The target was a MaoC family dehydratase from Actinomycetes, possibly a single domain of the full protein; enzymes of this family typically act on enoyl thioesters. Its sequence is: MSTTDALLASLAPRVGDTYFTSDWLEIDREHLEKFAWSTYLDPEHVDLTTSHNNPLGGDLVDGFLLLSLLLYFKFKHAPRFSEQQWGFNYGLNKVRFTAPVMLGQRLRLRSTITAVVPRGDGALVTTDNVLDVEGQVKPAMVAEWLSLWYDGGNA

The binder was a minibinder of 86 residues, and the design it started from is: HLTNAELAEMLLSQAFQEVLALIEEYNATEELKEEIIEDFKEVAQAVREEIAKKPESEEEEAEAFLKANVENEKRSALMALWAQSQ

Here is the predicted structure of the unmutated complex.
């Protein structure tokens, strides 16, 4: 049995299962400011006048910051399916920001495996991801995320 | 003392009136108005169902839950109305 066949056999039964549910995370102003700096969204590089005119003000958390948290939550909380597992970000099919997030609110990711298909020497794994806001019925974000997974350390 | 359900109806009714006032203030298209109202009604129903599950002894938790959800609905409506008005 090839390493690809073994990987697919280990993952196929997991389709439809919860992948993980994270702990709650709060984003503080320091993280918000560092995200802006890292993405060149600061006054030294861009004119932010139109962004600052938003009616919720400067405590509104950037949607792309929320999206970037997918990797953090996965590394922090996702189980491994083998000791030699590795992979990388393939892409996203759909992302929607479904409620605004303000500084001080807490966020939690619920991730579900929805598809596993062969791709080259690995598996293309699709997850549905829901970013909850503590105490709210509506999530902040929903995202369909694709990753390429390999077992055995060879790509 | 209000029951959790009575508190829910009071806060949801107040928030709905605030959302309607925002719709009027921003002179929203009929389509956007309908979308905001439909979303509010869906969230309000979900909030009522969650409140019905809470024991009356969890009064502070129920109030915090209600306040968080009505604030989210007002923020969401405001952002949508602002975006259309630009």

The site on the target was built mostly from loops. One stretch ran from N53 through N54 and P55 to L56, a second held T98, A99, P100 and M102, and a third ran from G135 through Q136 and V137 to K138. The surface was therefore mixed: apolar patches at P55, L56 and V137, exposed backbone around G135, and a positive charge at K138.

The binder met it with two helices. On helix 2, D39 formed a salt bridge with the target's K138, V43 packed against the same lysine, and A46 and V47 packed on V137. On helix 3, F65 lay on G135 and V137, while the side chain of N69 hydrogen-bonded to the backbone of those two residues. N72 touched Q136, R75 reached L56, P100 and M102, and L78, M79 and W82 covered the stretch from N53 to L56.

Nothing here was tested at the bench: the structures and the effects on binding alike were computed by a model. Each step changed the current lead, and a change was kept only if the predicted binding improved.

The first step was N72H, on helix 3. The thing to know about N72H is that it was predicted to weaken the interaction with the target, and by a large margin. N72 had packed only on the target's Q136. H72 kept that neighbor, added a hydrogen bond to it, and also touched A99 and K138. The contacts grew while the prediction fell, so they do not explain the result. The current lead kept its asparagine.

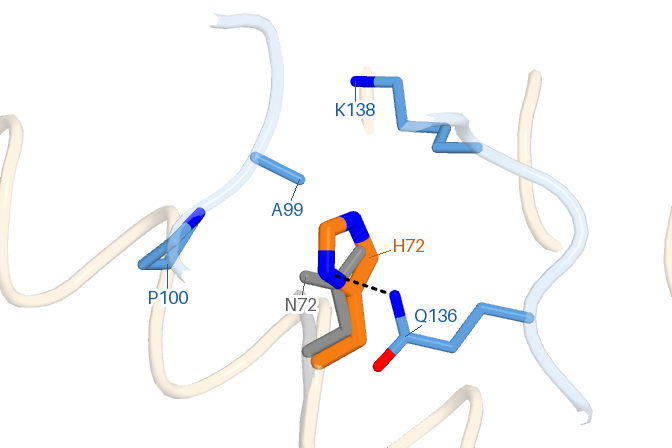
N72H on the binder, with the old side chain in gray, the new one in orange and the target's A99, P100, Q136 and K138 in blue. These views use one predicted model apiece and draw its polar contacts as dashes; the discussion ignores those that don't recur across predictions.

Next came I37T, on helix 2. Put simply, I37T was predicted to make this binder stick to the target just as before. Neither I37 nor T37 had a steady contact with the target, and a position that far from the interface may have little direct say in binding. The current lead stayed unchanged.

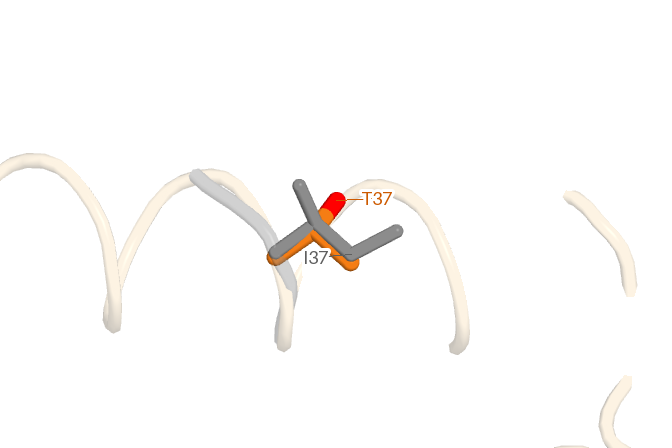
I37T on the binder, with no target residue close enough to be drawn.

The third step was A68S, on helix 3 near the target's G135 and Q136. Introduced into the current lead, A68S was predicted to produce no net change in binding. A68 had only grazed those two residues, and S68 did little more, adding a light touch on E134. The serine hydroxyl found no hydrogen bond in this model, which may be why it brought no benefit. The alanine stayed.

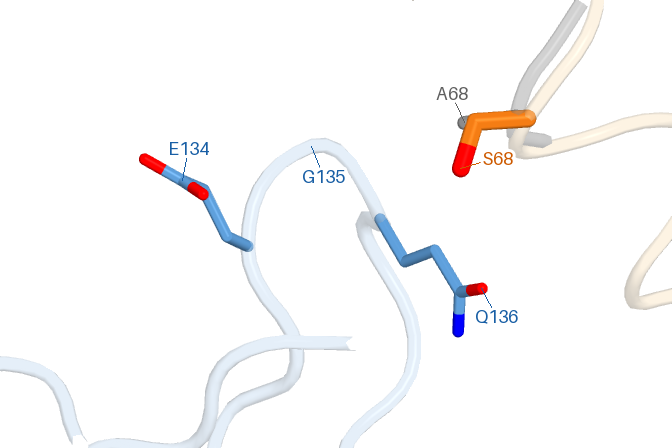
A68S on the binder, beside the target's E134, G135 and Q136.

Three mutations on helix 3 were then made together: N72S, L78M and M79P. The computed annotation for the set was affinity-reducing, strongly so. S72 still packed on Q136 and gained a hydrogen bond to it, and M78 reached L56 as well as P55, but P79 kept only L56 where M79 had also covered P55. Proline fits poorly inside a helix, so M79P may have done much of the harm, though the step could not separate the three. None was kept.

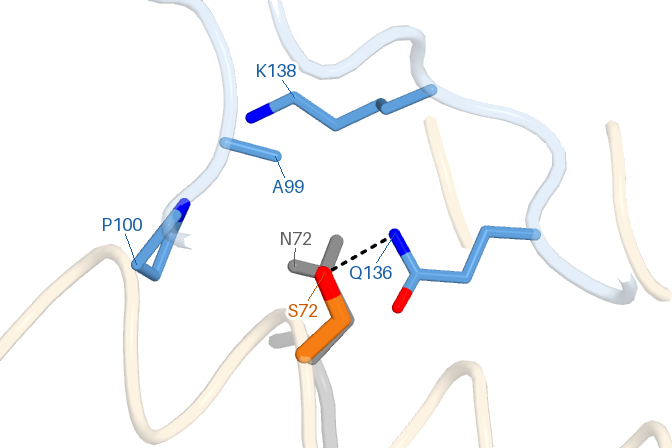
N72S on the binder, near the target's A99, P100, Q136 and K138.

The next step combined V47A on helix 2 with A68T and N69Q on helix 3. Engineered into the current lead, the trio was predicted to loosen binding to the target severely. Before the change, V47 had packed on V137, and N69 had held the backbone of G135 and V137. Afterward the model could not place the binder reliably, so there were no new contacts to compare. The loss may reflect the smaller apolar side chain at 47, the longer amide at 69, or the combination. The current lead stood.

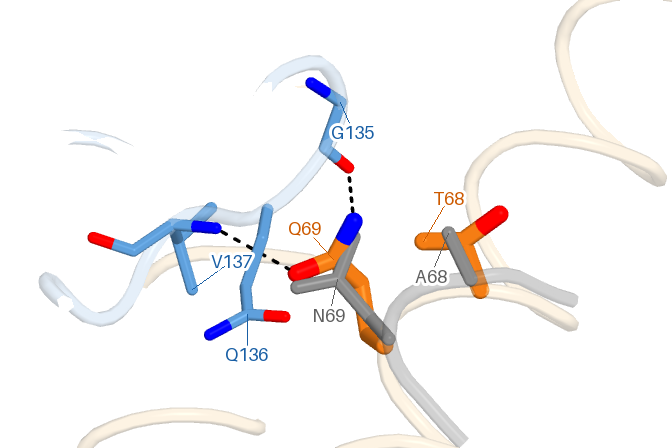
N69Q and A68T on the binder, near the target's G135, Q136 and V137.

M79K followed, on helix 3. Should M79K be made, the model expected recognition of the target to deteriorate, a plain loss. M79 had lain against the target's P55 and L56. K79 made only glancing contact with L56, F97 and P100, although neighboring L78 picked up L56. A charged side chain is probably a poor replacement for an apolar one on this greasy patch. The methionine remained.

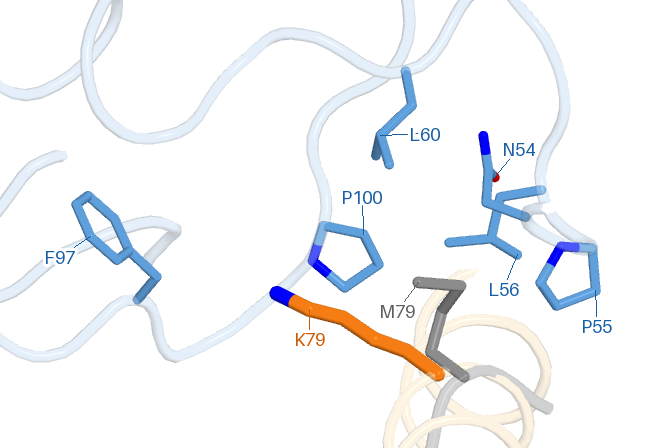
M79K on the binder, surrounded by the target's N54, P55, L56, L60, F97 and P100.

At the far end of helix 3, the next mutation was W82Y. The thing to know about W82Y is that it was predicted to weaken the interaction with the target, and greatly. W82 had covered both N53 and P55. Y82 kept P55 but lost N53, and M79 lost its own contact with P55. Tyrosine is aromatic too, so the likely shortfall was the smaller size of its ring system. The tryptophan was retained.

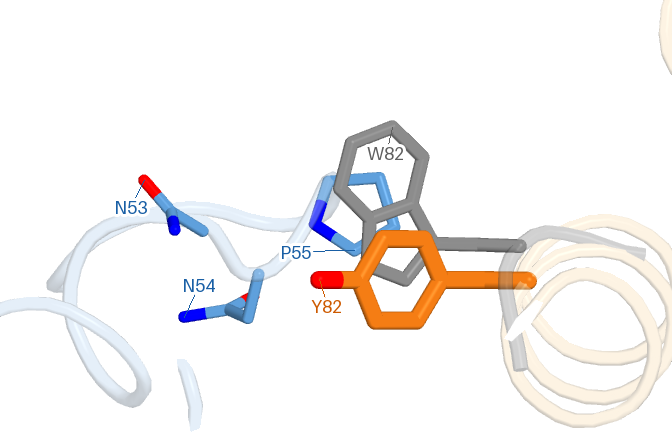
W82Y on the binder, facing the target's N53, N54 and P55.

I51M on helix 2 was then joined with V70P and S85N on helix 3. Put simply, the set was predicted to make this binder stick to the target much less tightly. None of the three original residues had a steady contact with the target, and the model gave no dependable placement for the changed binder. A proline within helix 3 could have disturbed the helix that carried most of the interface, but the mutations were never separated. All three were dropped.

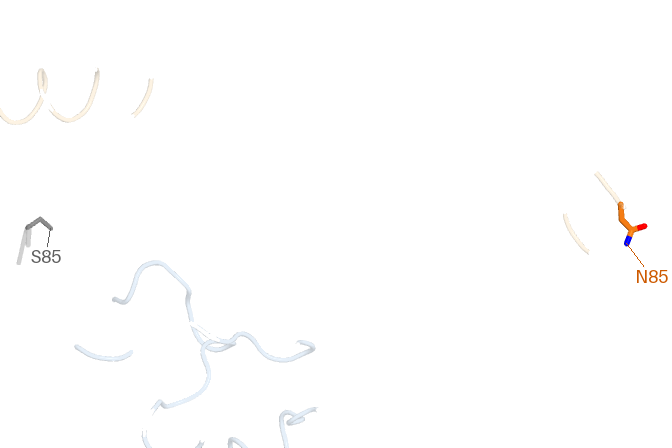
S85N laid onto the earlier design's pose, with no target residue close enough to be drawn.

The following step brought F65W, A68S and N72H together on helix 3. Introduced into the current lead, they were predicted to produce a clear gain in binding to the target. W65 hydrogen-bonded to the backbone of G135 and still packed on V137. S68 now hydrogen-bonded to Q136. H72 touched A99, V133 and Q136, and bonded to the backbone of K138. There were costs, including the salt bridge between D39 and K138. Since A68S alone had been neutral and N72H alone harmful, the benefit appears to depend on the combination; F65W was not tried by itself. All three became part of the current lead.

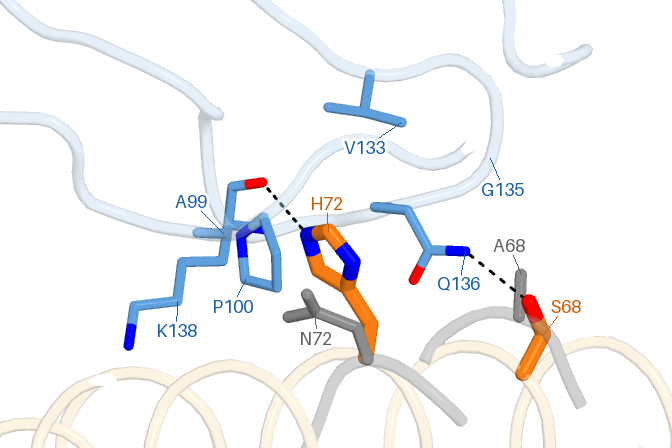
N72H and A68S on the binder, with the target's A99, P100, V133, G135, Q136 and K138.

Position 82 was changed again, this time by W82V. The computed annotation for W82V was affinity-reducing, a plain loss. In the new lead W82 packed on N53, N54 and P55, whereas V82 held only P55. D39 regained its salt bridge with K138, yet L78 and M79 both slid off P55. Valine is much smaller than tryptophan and has no ring, so it probably left this end of the site thinly covered. W82 stayed.

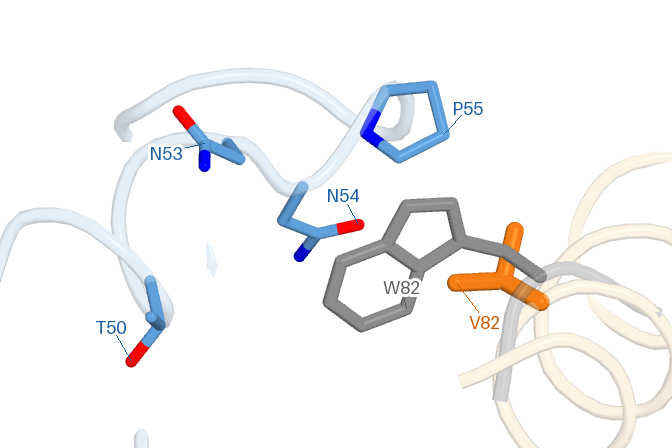
W82V on the binder, near the target's T50, N53, N54 and P55.

Next, K54M in a loop was combined with H72N and R75K on helix 3. Engineered into the current lead, the three were predicted to loosen binding to the target, again plainly. N72 was back to touching Q136 alone, without A99, V133 or the backbone of K138, and K75 kept L56 but lost P100. K54 had no steady contact before or after. The lost contacts at 72 and 75 may account for the decline, but the shares cannot be divided. The lead kept H72 and R75.

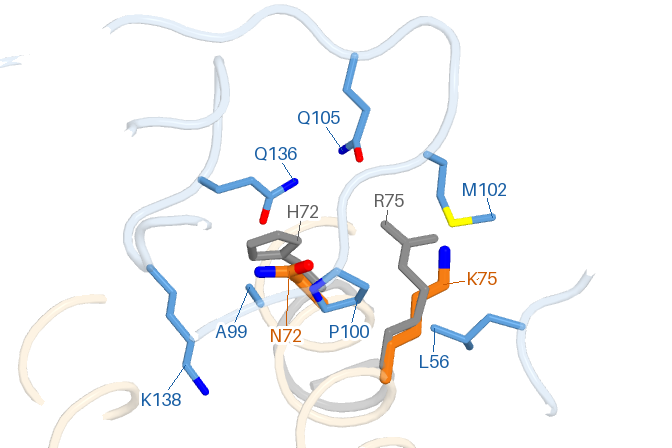
H72N and R75K on the binder, near the target's L56, A99, P100, M102, Q105, Q136 and K138.

E50A on helix 2 was then made with E73N and S76E on helix 3. Should these be made, the model expected recognition of the target to deteriorate sharply. E73 had formed a salt bridge with K138, S76 had packed on A99 and K138, and E50 had only skimmed V137. No trustworthy placement emerged afterward. Asparagine carries no charge to pair with the lysine, which may have contributed, but the trio was not taken apart. The lead was left alone.

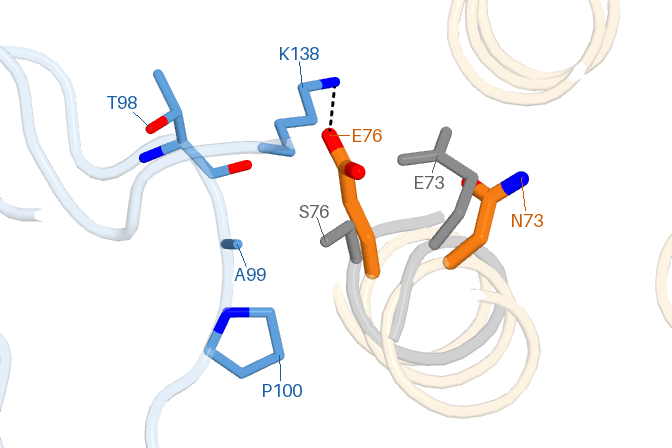
S76E and E73N on the binder, close to the target's T98, A99, P100 and K138.

The next mutation was K74L, on helix 3. The thing to know about K74L is that it was predicted to strengthen the interaction with the target, a clear gain. Neither K74 nor L74 had a steady contact with the target. The salt bridge between D39 and K138 returned, but nothing shows how position 74 would have caused that, so the contacts leave the gain largely unexplained. L74 joined the current lead.

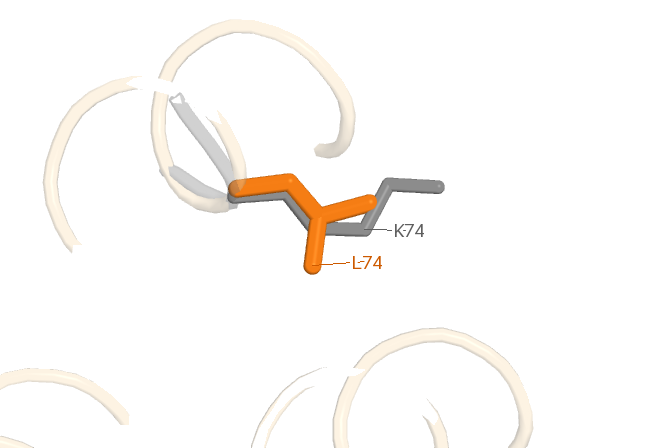
K74L on the binder, with no target residue close enough to be drawn.

S76K came next, on helix 3. Put simply, S76K was predicted to make this binder stick to the target far less tightly. S76 had packed on A99, and with K76 the model no longer settled on a reliable placement. A long, charged side chain may simply be too large where a small one had fitted. The serine was kept.

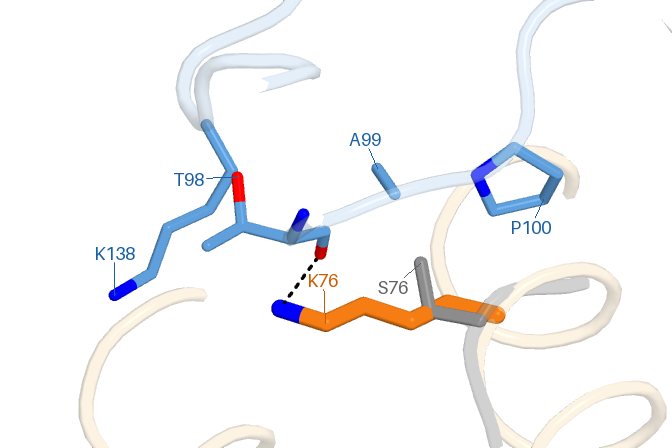
S76K on the binder, near the target's T98, A99, P100 and K138.

At the very end of the binder, the next mutation was Q86Y. Introduced into the current lead, Q86Y was predicted to produce a plain loss in binding to the target. Q86 had touched nothing steadily, and Y86 only brushed T50. Meanwhile M79 let go of P55 and L56 and moved to A99. The weak new contact probably did not repay that loss. Q86 remained.

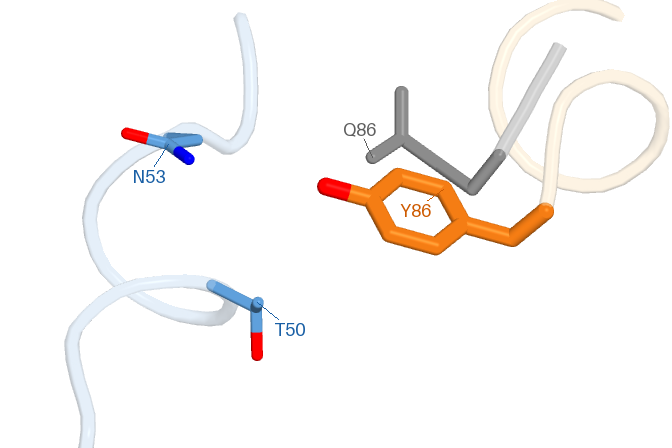
Q86Y on the binder, near the target's T50 and N53.

The last step was L78Y, on helix 3. The computed annotation for L78Y was affinity-reducing, by a wide margin. Both L78 and Y78 packed on P55, so the listed contact did not change. The bulkier, more polar tyrosine may fit less well there, though the contacts alone do not show it. The leucine stayed.

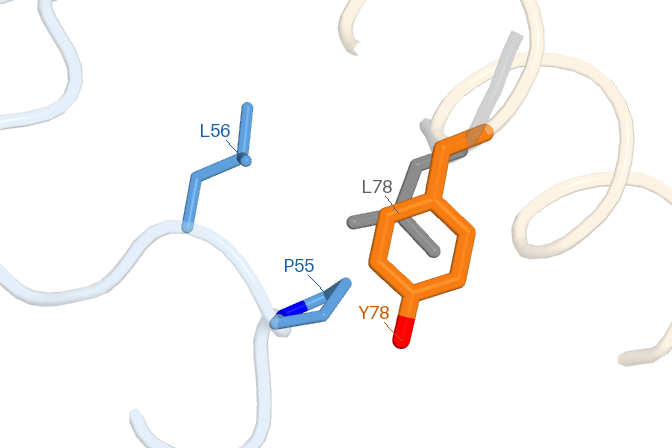
L78Y on the binder, against the target's P55 and L56.

The best design overall was therefore the lead that carried F65W, A68S, N72H and K74L, and its predicted binding was far stronger than the starting design's. Its sequence is: HLTNAELAEMLLSQAFQEVLALIEEYNATEELKEEIIEDFKEVAQAVREEIAKKPESEEEEAEAWLKSNVEHELRSALMALWAQSQ

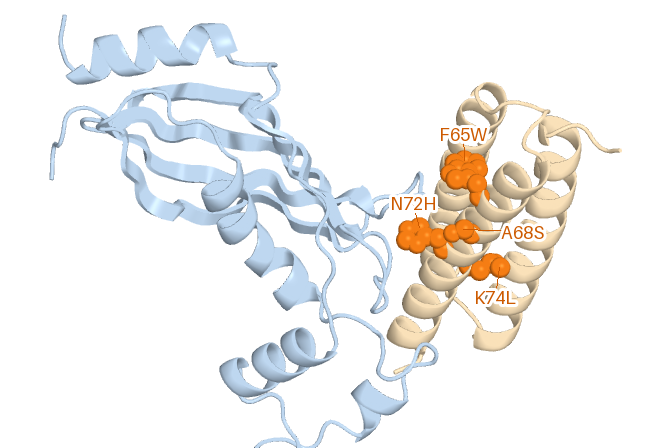
The whole final complex, with the target in pale blue, the binder in pale orange and the side chains that differ from the start as orange spheres.

What the predictions favor for this target is a binder that meets three neighboring surfaces at once. Over N53, N54, P55 and L56 they favor apolar side chains: a tryptophan at 82, where both smaller replacements lost ground, a leucine at 78, and a methionine at 79, where lysine did worse. Around G135 to K138 they favor side chains that can hydrogen-bond to exposed backbone, as W65, N69 and H72 do, with S68 bonding to Q136. W65, S68 and H72 are best treated as a set, because histidine at 72 was predicted to hurt without the other two.

Near K138, acidic residues such as D39 and E73 suit the lysine's charge, although E73 was tested only in company. Beside A99, a small residue at 76 is favored, since lysine there fared badly and glutamate did so as part of a group. R75 spans L56, P100 and M102 and looks worth keeping, with the same caution. Proline within helix 3 is best avoided, though it too was never tried alone. Finally, K74L is a reminder that a position without direct contact can still matter to the prediction, even when the reason is not visible.